# Minibinder design against a TlpA family disulfide reductase

The target was a TlpA family protein disulfide reductase from Pseudaminobacter arsenicus. Its site consisted mostly of loops, with hydrophobic residues lying among acidic and basic ones.

Target sequence: MVVCRHWLKPMAAALLLVSGATAAFSAELARWTGEPKPPLHLESLYHGRVSLDDHKGRAVLVHFFATWCEPCVEEMASLERLAVRRQGDELSILAIDVGEVDARVRNFFKRNPASFPVLLDRDRAVIKAWQVKALPSSFILDSNLVPVLFVERDVDWDDPSVNSALDELIKTLPRDDRRDVDKREADENDKPT

Starting minibinder, 88 residues: EFDEELEKEIEKLVKKLKKLAKNSSPKEKKKLKYFIEFYEFFKENYKRFRKRGKGGSGKKQYKRFQEYYEDIKEEFEEFLEELKEEQQ

The two are predicted to dock like this:
């Protein structure tokens, strides 16, 4: 009697955990092994002009979307929750609207507020330079703006395995960027008298 | 089917835009090229969404694509009227 109960519980629990977690994680994020991505510099909906280079020193999630893209819209809620959870942290989120008129994008975000910058790739030059063919698509860049992970479909950004991958990337960031106070003090000491 | 009709409609629109661009000024060609590239990109993502599709109830899962296409079609028709006036 004891042996049967013991065997059934561990096997059932292990099977469920392995099947569910592995399937969700392996389908969503892939290691980037391609070429570096070119810089981007775009007007944003509410944040002035934004340059990717201004985000060096942080991990960066570059997210391509459009308001006509049903999976993009369905994903937006979990992306916003990610942004709120990581506010003021080592992750920047840059959402790039592809080829839409400003008024449509503005009206969409009036009804669906976002805490992350929405950049306007009006002529689609950025998405072409990044060789992105599918929406939504996301790239996760390290602190040197080198792509590390990518996905060419919608993601549940609440998924524990996705968040574990982001946490591991953030752990590998240089700590020198977090010591701006120490750098200012060093600069003051170097001032000529 | 319903989703195939939208794709065919977009293809007809792109063909019409390409024909207009042949006889247009450099400024007009630039704006026409923007519409051509937009509609081709839109069509390809619509096809990918259908291909990914779950055998759903059709119309509802494509609602956002169709509504946006109709809105942009109105903007395109306004552009065509402007183009005809400039080409008199």
């Amino acid at each position: 009697m004891v042996v049967c109960r013991h065997w059934l519980k561990p096997m059932a629990a292990a099977l469920l955990l392995v099947s569910g977690a592995t399937a969700a994680f392996s389908a969503e994020l892939a290691r980037w092994t391609g070429e570096p991505k070119p810089p981007l510099h775009l007007e944003s909906l509410y944040h002035g002009r934004v340059s990717l280079d201004d985000h060096k020193g942080r991990a960066v999630l570059v997210h391509f979307f459009a308001t006509w893209c049903e999976p993009c819209v369905e994903e937006m809620a979990s992306l916003e929750r990610l942004a709120v959870r990581r506010q003021g942290d080592e992750l920047s989120i840059l959402a790039i609207d592809v080829g839409e008129v400003d008024a449509r994008v503005r009206n969409f975000f009036k009804r669906n507020p976002a805490s992350f910058p929405v950049l306007l790739d009006r002529d689609r030059a950025v998405i072409k330079a990044w060789q992105v063919k599918a929406l939504p698509s996301s790239f996760i860049l390290d602190s040197n703006l080198v792509p590390v992970l990518f996905v060419e479909r919608d993601v549940d950004w609440d998924d524990p395995s996705v968040n574990s991958a982001l946490d591991e990337l953030i752990k590998t960031l240089p700590r020198d960027d977090r010591r701006d106070v120490d750098k200012r003090e060093a600069d003051e000491n170097d001032k000529p008298t | 089917e319903f989703d195939e009709e939208l794709e065919k409609e977009i293809e007809k629109l792109v063909k019409k835009l390409k024909k207009l661009a042949k006889n247009s000024s450099p400024k007009e060609k630039k704006k026409l090229k923007y519409f051509i590239e937009f509609y081709e990109f839109f069509k390809e993502n619509y096809k990918r969404f259908r291909k990914r599709g779950k055998g759903g109830s059709g119309k509802k899962q494509y609602k956002r694509f169709q509504e946006y296409y109709e809105d942009i079609k109105e903007e395109f028709e306004e552009f065509l009227e402007e183009l005809k006036e400039e080409q008199q």

Every structure and binding outcome here was computed, and none was measured. In the starting model, binder helices 2 and 3 lay across the surface around target W68 and L135. Each mutant was made from the parent, meaning the best design up to that point.

1. The mutant with E to L at position 37 and Q to N at position 61 was predicted to bind far less tightly than the parent. Binder E37 had formed a salt bridge with target K128 and a backbone hydrogen bond to target R124, while binder Q61 only grazed target E70. Leucine cannot pair with lysine, which may explain why no reliable complex emerged.

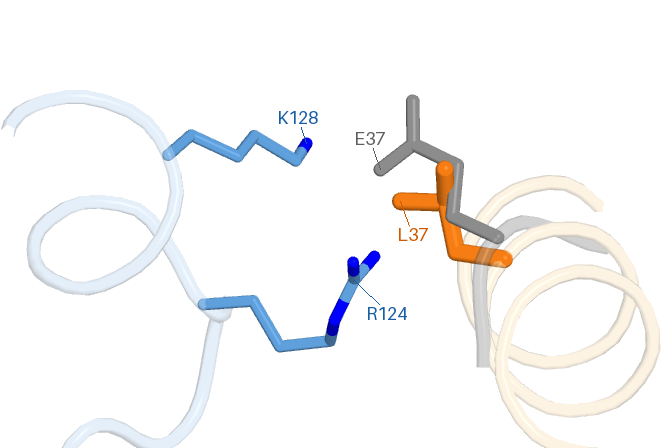
E to L at position 37, overlaid on the parent's pose near target R124 and K128, with the old side chain gray, the new one orange and target residues blue. Only one of the repeated predictions is pictured each time, with dashes for its possible hydrogen bonds; a bond that most other predictions lack is treated as absent in the text.

2. With Y to R at position 34, E to S at position 37 and F to W at position 42, predicted binding was weaker. In the parent, Y34 had met target G99 and D123, E37 had paired with target K128, and F42 had rested against target W68. The mutant's placement was uncertain, and no single replacement could be blamed.

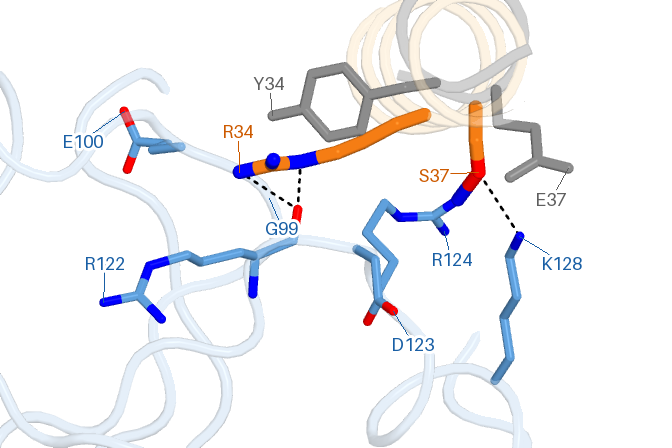
Y to R at position 34 and E to S at position 37, near target G99, D123, R124 and K128.

3. Next came E to G at position 1, Y to Q at position 34 and Q to E at position 61. Together they greatly improved predicted binding, and this mutant became the parent. None of the new residues touched the target consistently, so Y34's hydrogen bond to the target G99 backbone and its packing against D123 were gone. Binder E37 lost its backbone bond to target R124, but binder F38 gained packing against R124, and F41 against target K133. Helix 2 may have settled more favorably, though the responsible replacement was not isolated.

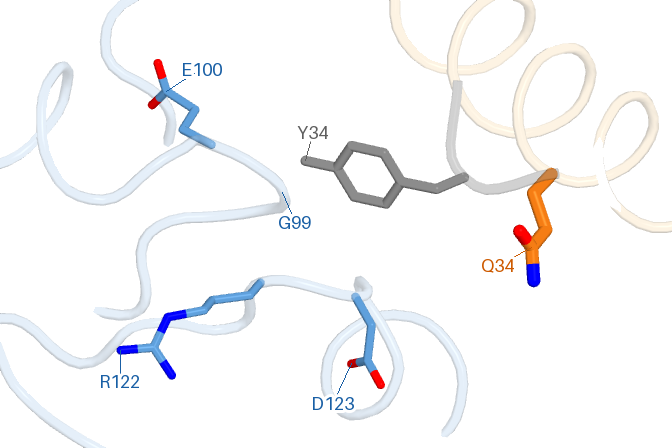
Y to Q at position 34, near target G99, E100, R122 and D123.

4. The mutant with Y to V at position 68 and E to L at position 75 was expected to bind much less tightly. Binder Y68 had lain against target W68, E100 and R104, whereas valine reached only W68. Position 75 had no lasting contact before or after, making the lost ring the likelier cause.

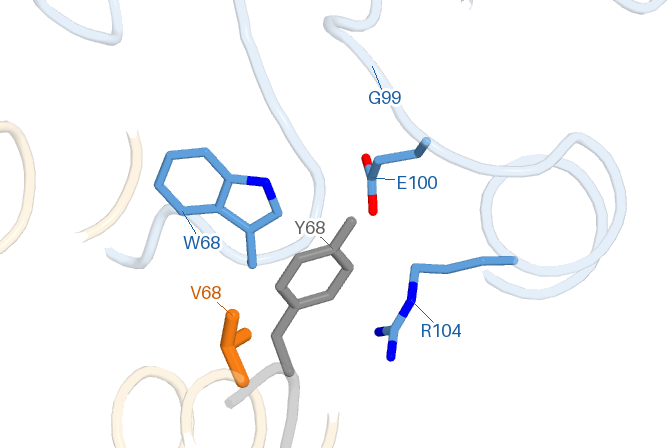
Y to V at binder position 68, near target W68, E100 and R104.

5. With N to V at position 45, F to A at position 65 and E to L at position 75, modelled binding was far weaker. Binder N45 had nestled against target W68, A134 and L135 and hydrogen bonded to the L135 backbone, while binder F65 had touched target W68 and E70. No dependable arrangement was found. Valine's side chain cannot hydrogen bond, which offered one possible explanation.

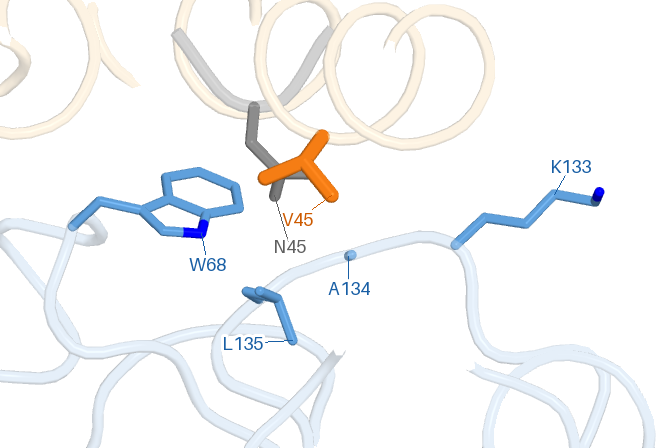
N to V at position 45, near target W68, K133, A134 and L135.

6. This mutant combined F to Y at position 42 with Y to W at position 68. The pair badly hurt predicted binding. Both new rings touched target W68, but the binder's tryptophan missed target E100 and R104. The binder shifted, and its F65 came away from target W68, suggesting that the added bulk fitted poorly.

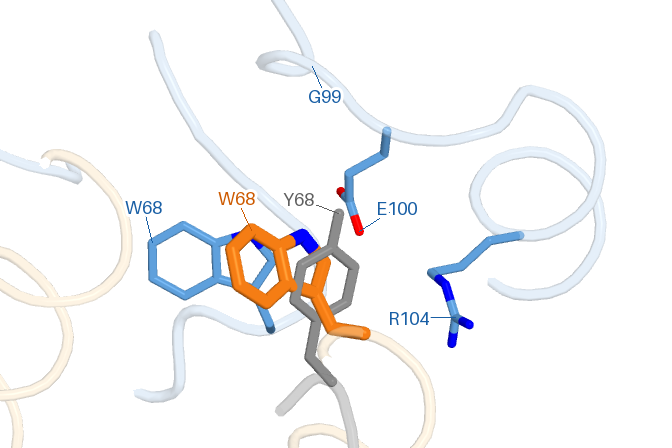
Y to W at binder position 68, near target W68, E100 and R104.

7. Taken alone, E to N at position 37 was predicted to loosen binding greatly. The parent's glutamate had formed a salt bridge with target K128, and the mutant could not be placed with confidence. Asparagine is polar but shorter and neutral, so this position seemed to need charge, reach or both.

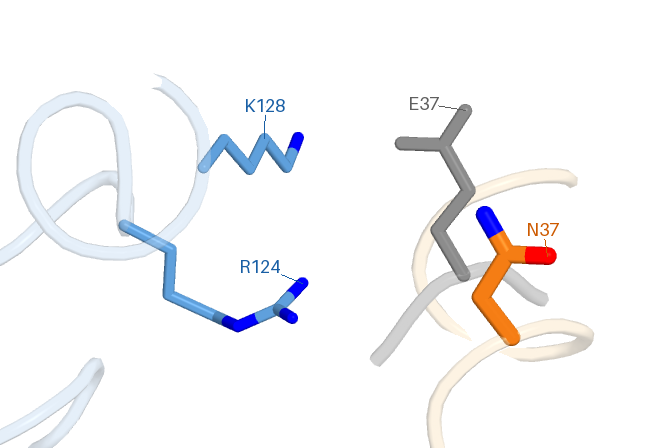
E to N at position 37, overlaid on the parent's pose near target R124 and K128.

8. With E to N at position 37, R to M at position 52 and Y to V at position 68, computed binding was much weaker. The replacements removed the charges that paired binder E37 with target K128 and binder R52 with target E74 and D154, along with the binder's Y68 ring. The complex was poorly defined. Since the replacement at 37 had been damaging alone, little could be learned about the others.

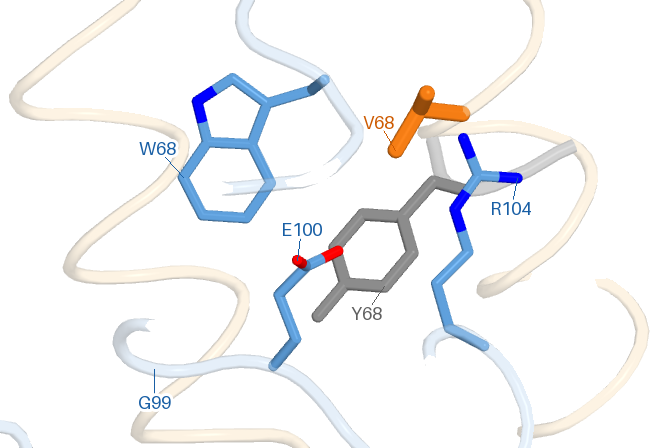
Y to V at binder position 68, near target W68, G99, E100 and R104.

9. Next were N to D at position 45 and R to M at position 48. They sharply reduced predicted binding and left the binder's position unresolved. Binder N45 and R48 had hydrogen bonded to the backbone of target L135 and E152, respectively. Neither aspartate nor methionine has a side chain that normally donates a hydrogen bond, so either could have contributed.

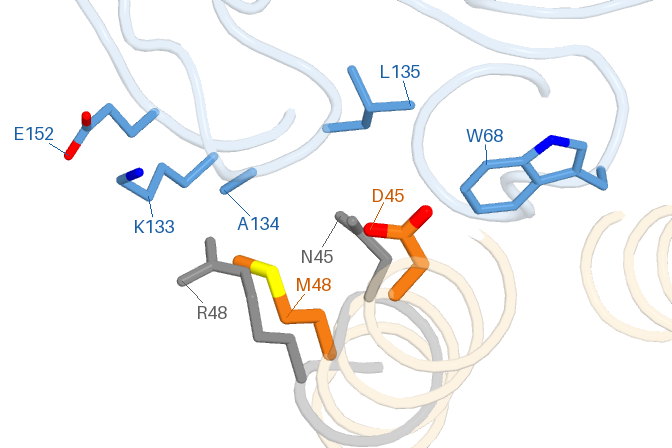
N to D at position 45 and R to M at position 48, overlaid on the parent's pose near target W68, A134, L135 and E152.

10. On its own, F to A at position 65 was predicted to tighten binding, and it was carried forward. Phenylalanine had pressed against target W68 and E70, while alanine only brushed W68. Binder F49 exchanged target E70 for W68 and C69, and binder N45 gained a hydrogen bond to the target K133 backbone. The smaller residue may have let its neighbors fit better. In hindsight, mutant 5 probably suffered from its other replacements.

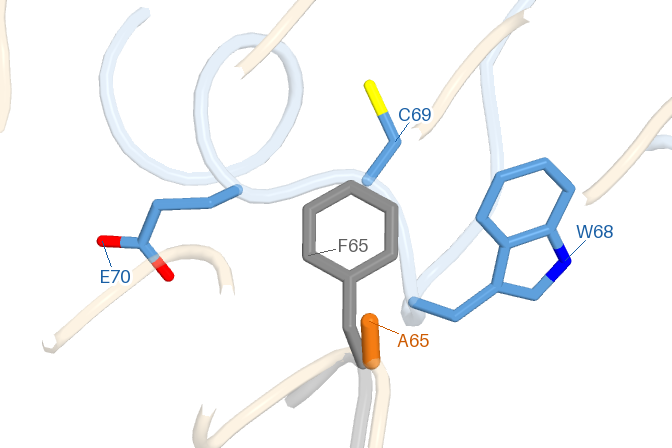
F to A at position 65, near target W68, C69 and E70.

11. With R to E at position 48, R to M at position 52 and D to E at position 71, expected binding was far weaker. Binder R48 had leaned on target A134, R52 had paired with target E74 and D154, and D71 with target R104. The mutant had no convincing binding mode. Losing positive charge beside acidic target residues was a plausible cause, although the longer acid at 71 could also have mattered.

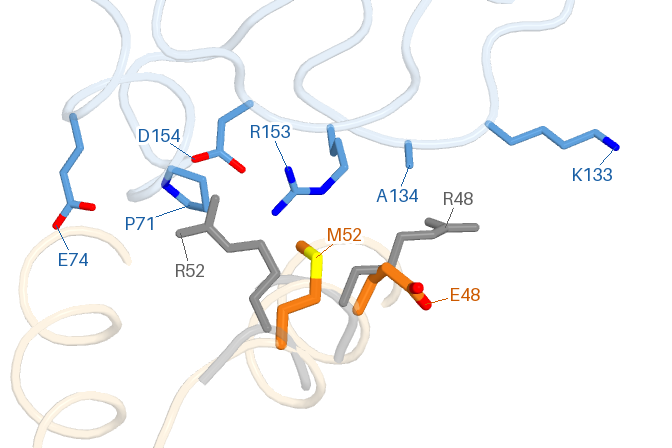
R to M at position 52 and R to E at position 48, near target P71, E74, A134, R153 and D154.

12. The next replacement was Y to T at position 68. It severely weakened predicted binding. Threonine kept contact with target W68 but not E100 or R104, and binder K60 lost a salt bridge to target E74. A hydroxyl on a short side chain apparently could not stand in for tyrosine.

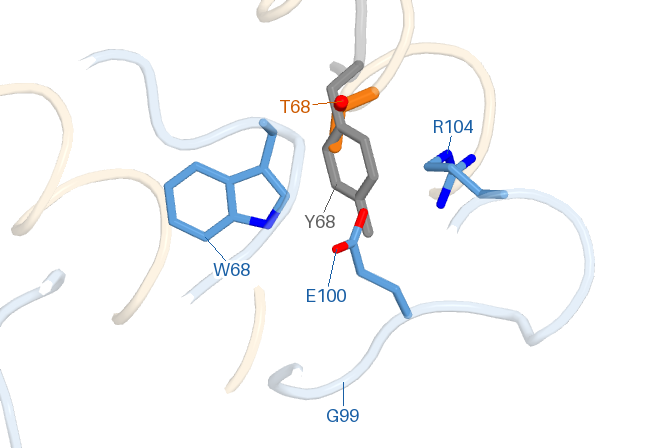
Y to T at binder position 68, near target W68, E100 and R104.

13. The mutant with only Y to I at position 68 was predicted to bind far less tightly. Isoleucine likewise touched just target W68, and binder K60 lost its salt bridges to target E70 and E74. New packing of binder F41 against target R124, and of binder E75 against target V101, did not appear to compensate.

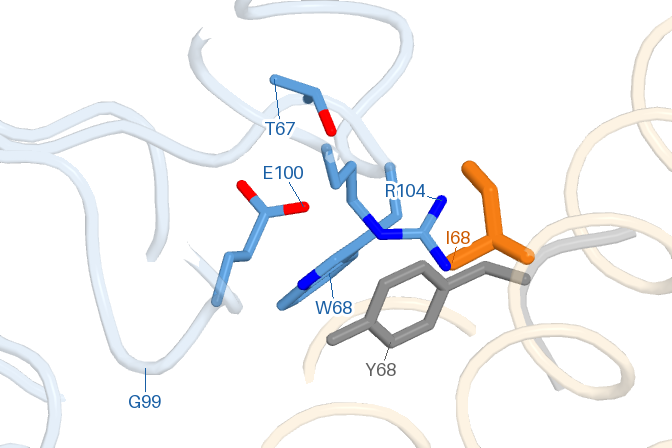
Y to I at binder position 68, near target T67, W68, E100 and R104.

14. With Y to L at position 68, modelled binding was much weaker. Leucine met target W68 but missed E100 and R104, and binder R64 lost a hydrogen bond to the target T67 backbone. Hydrophobic character alone seemed insufficient without tyrosine's shape and reach.

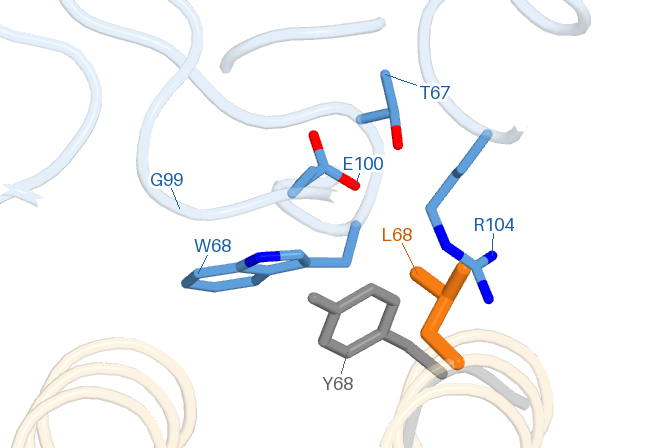
Y to L at binder position 68, near target T67, W68, E100 and R104.

15. This mutant paired F to Y at position 35 with K to A at position 54. They improved predicted binding, and both were kept. Position 35 had no persistent target contact in either form, and alanine gave up binder K54's salt bridge with target D154. Binder A65 gained a backbone-to-backbone hydrogen bond with target W68, while some helix 3 contacts with target T67 and E70 disappeared. These changes did not clearly explain the gain.

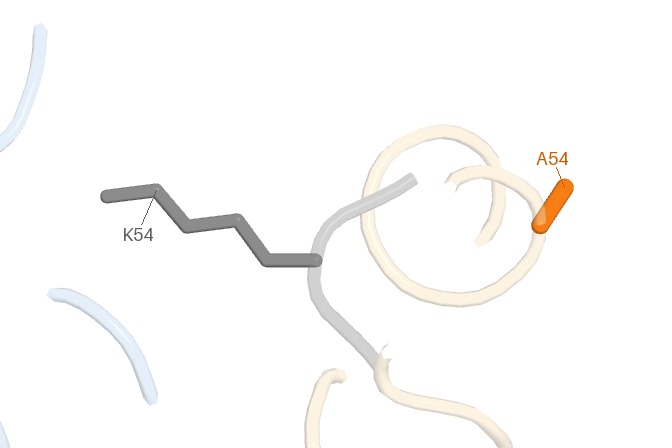
K to A at position 54, with the parent overlaid on the new pose and no target residue near enough to draw.

Mutant 15 was the best design overall and was predicted to bind far better than the start, with a confidently modelled interface. It carried G1, Q34 and E61 from mutant 3, A65 from mutant 10, and its own Y35 and A54.

Final sequence: GFDEELEKEIEKLVKKLKKLAKNSSPKEKKKLKQYIEFYEFFKENYKRFRKRGAGGSGKKEYKRAQEYYEDIKEEFEEFLEELKEEQQ

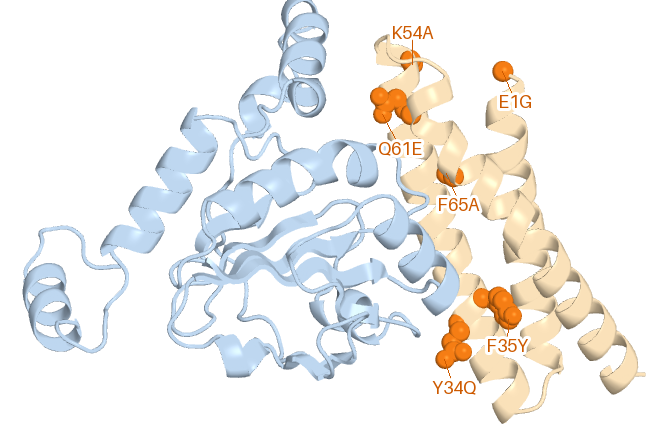
The final complex, with the target pale blue, the binder pale orange and side chains that differ from the start as orange spheres.

The predictions favored a binder that surrounded target W68 with aromatic side chains, here F41, F42, F49 and Y68, while keeping a small alanine at 65. The evidence was strongest for tyrosine at binder position 68, the only residue tried there that also reached target E100 and R104. Polar contacts completed the interface. An acid at binder position 37 paired with target K128, and hydrogen bond donors at 45 and 48 met the target backbone at K133, L135 and E152. Basic binder residues R52, K60 and R64 faced the acidic target residues E70, E74 and D154, while binder D71 paired with target R104. Of these polar positions, only 37 was tested alone.

The models argued against a neutral residue at binder position 37 and a shorter or aliphatic one at 68. Less certainly, because the replacements came in groups, they also disfavored enlarging the rings at 42 and 68, removing the donor at 45, or giving up the arginines at 48 and 52.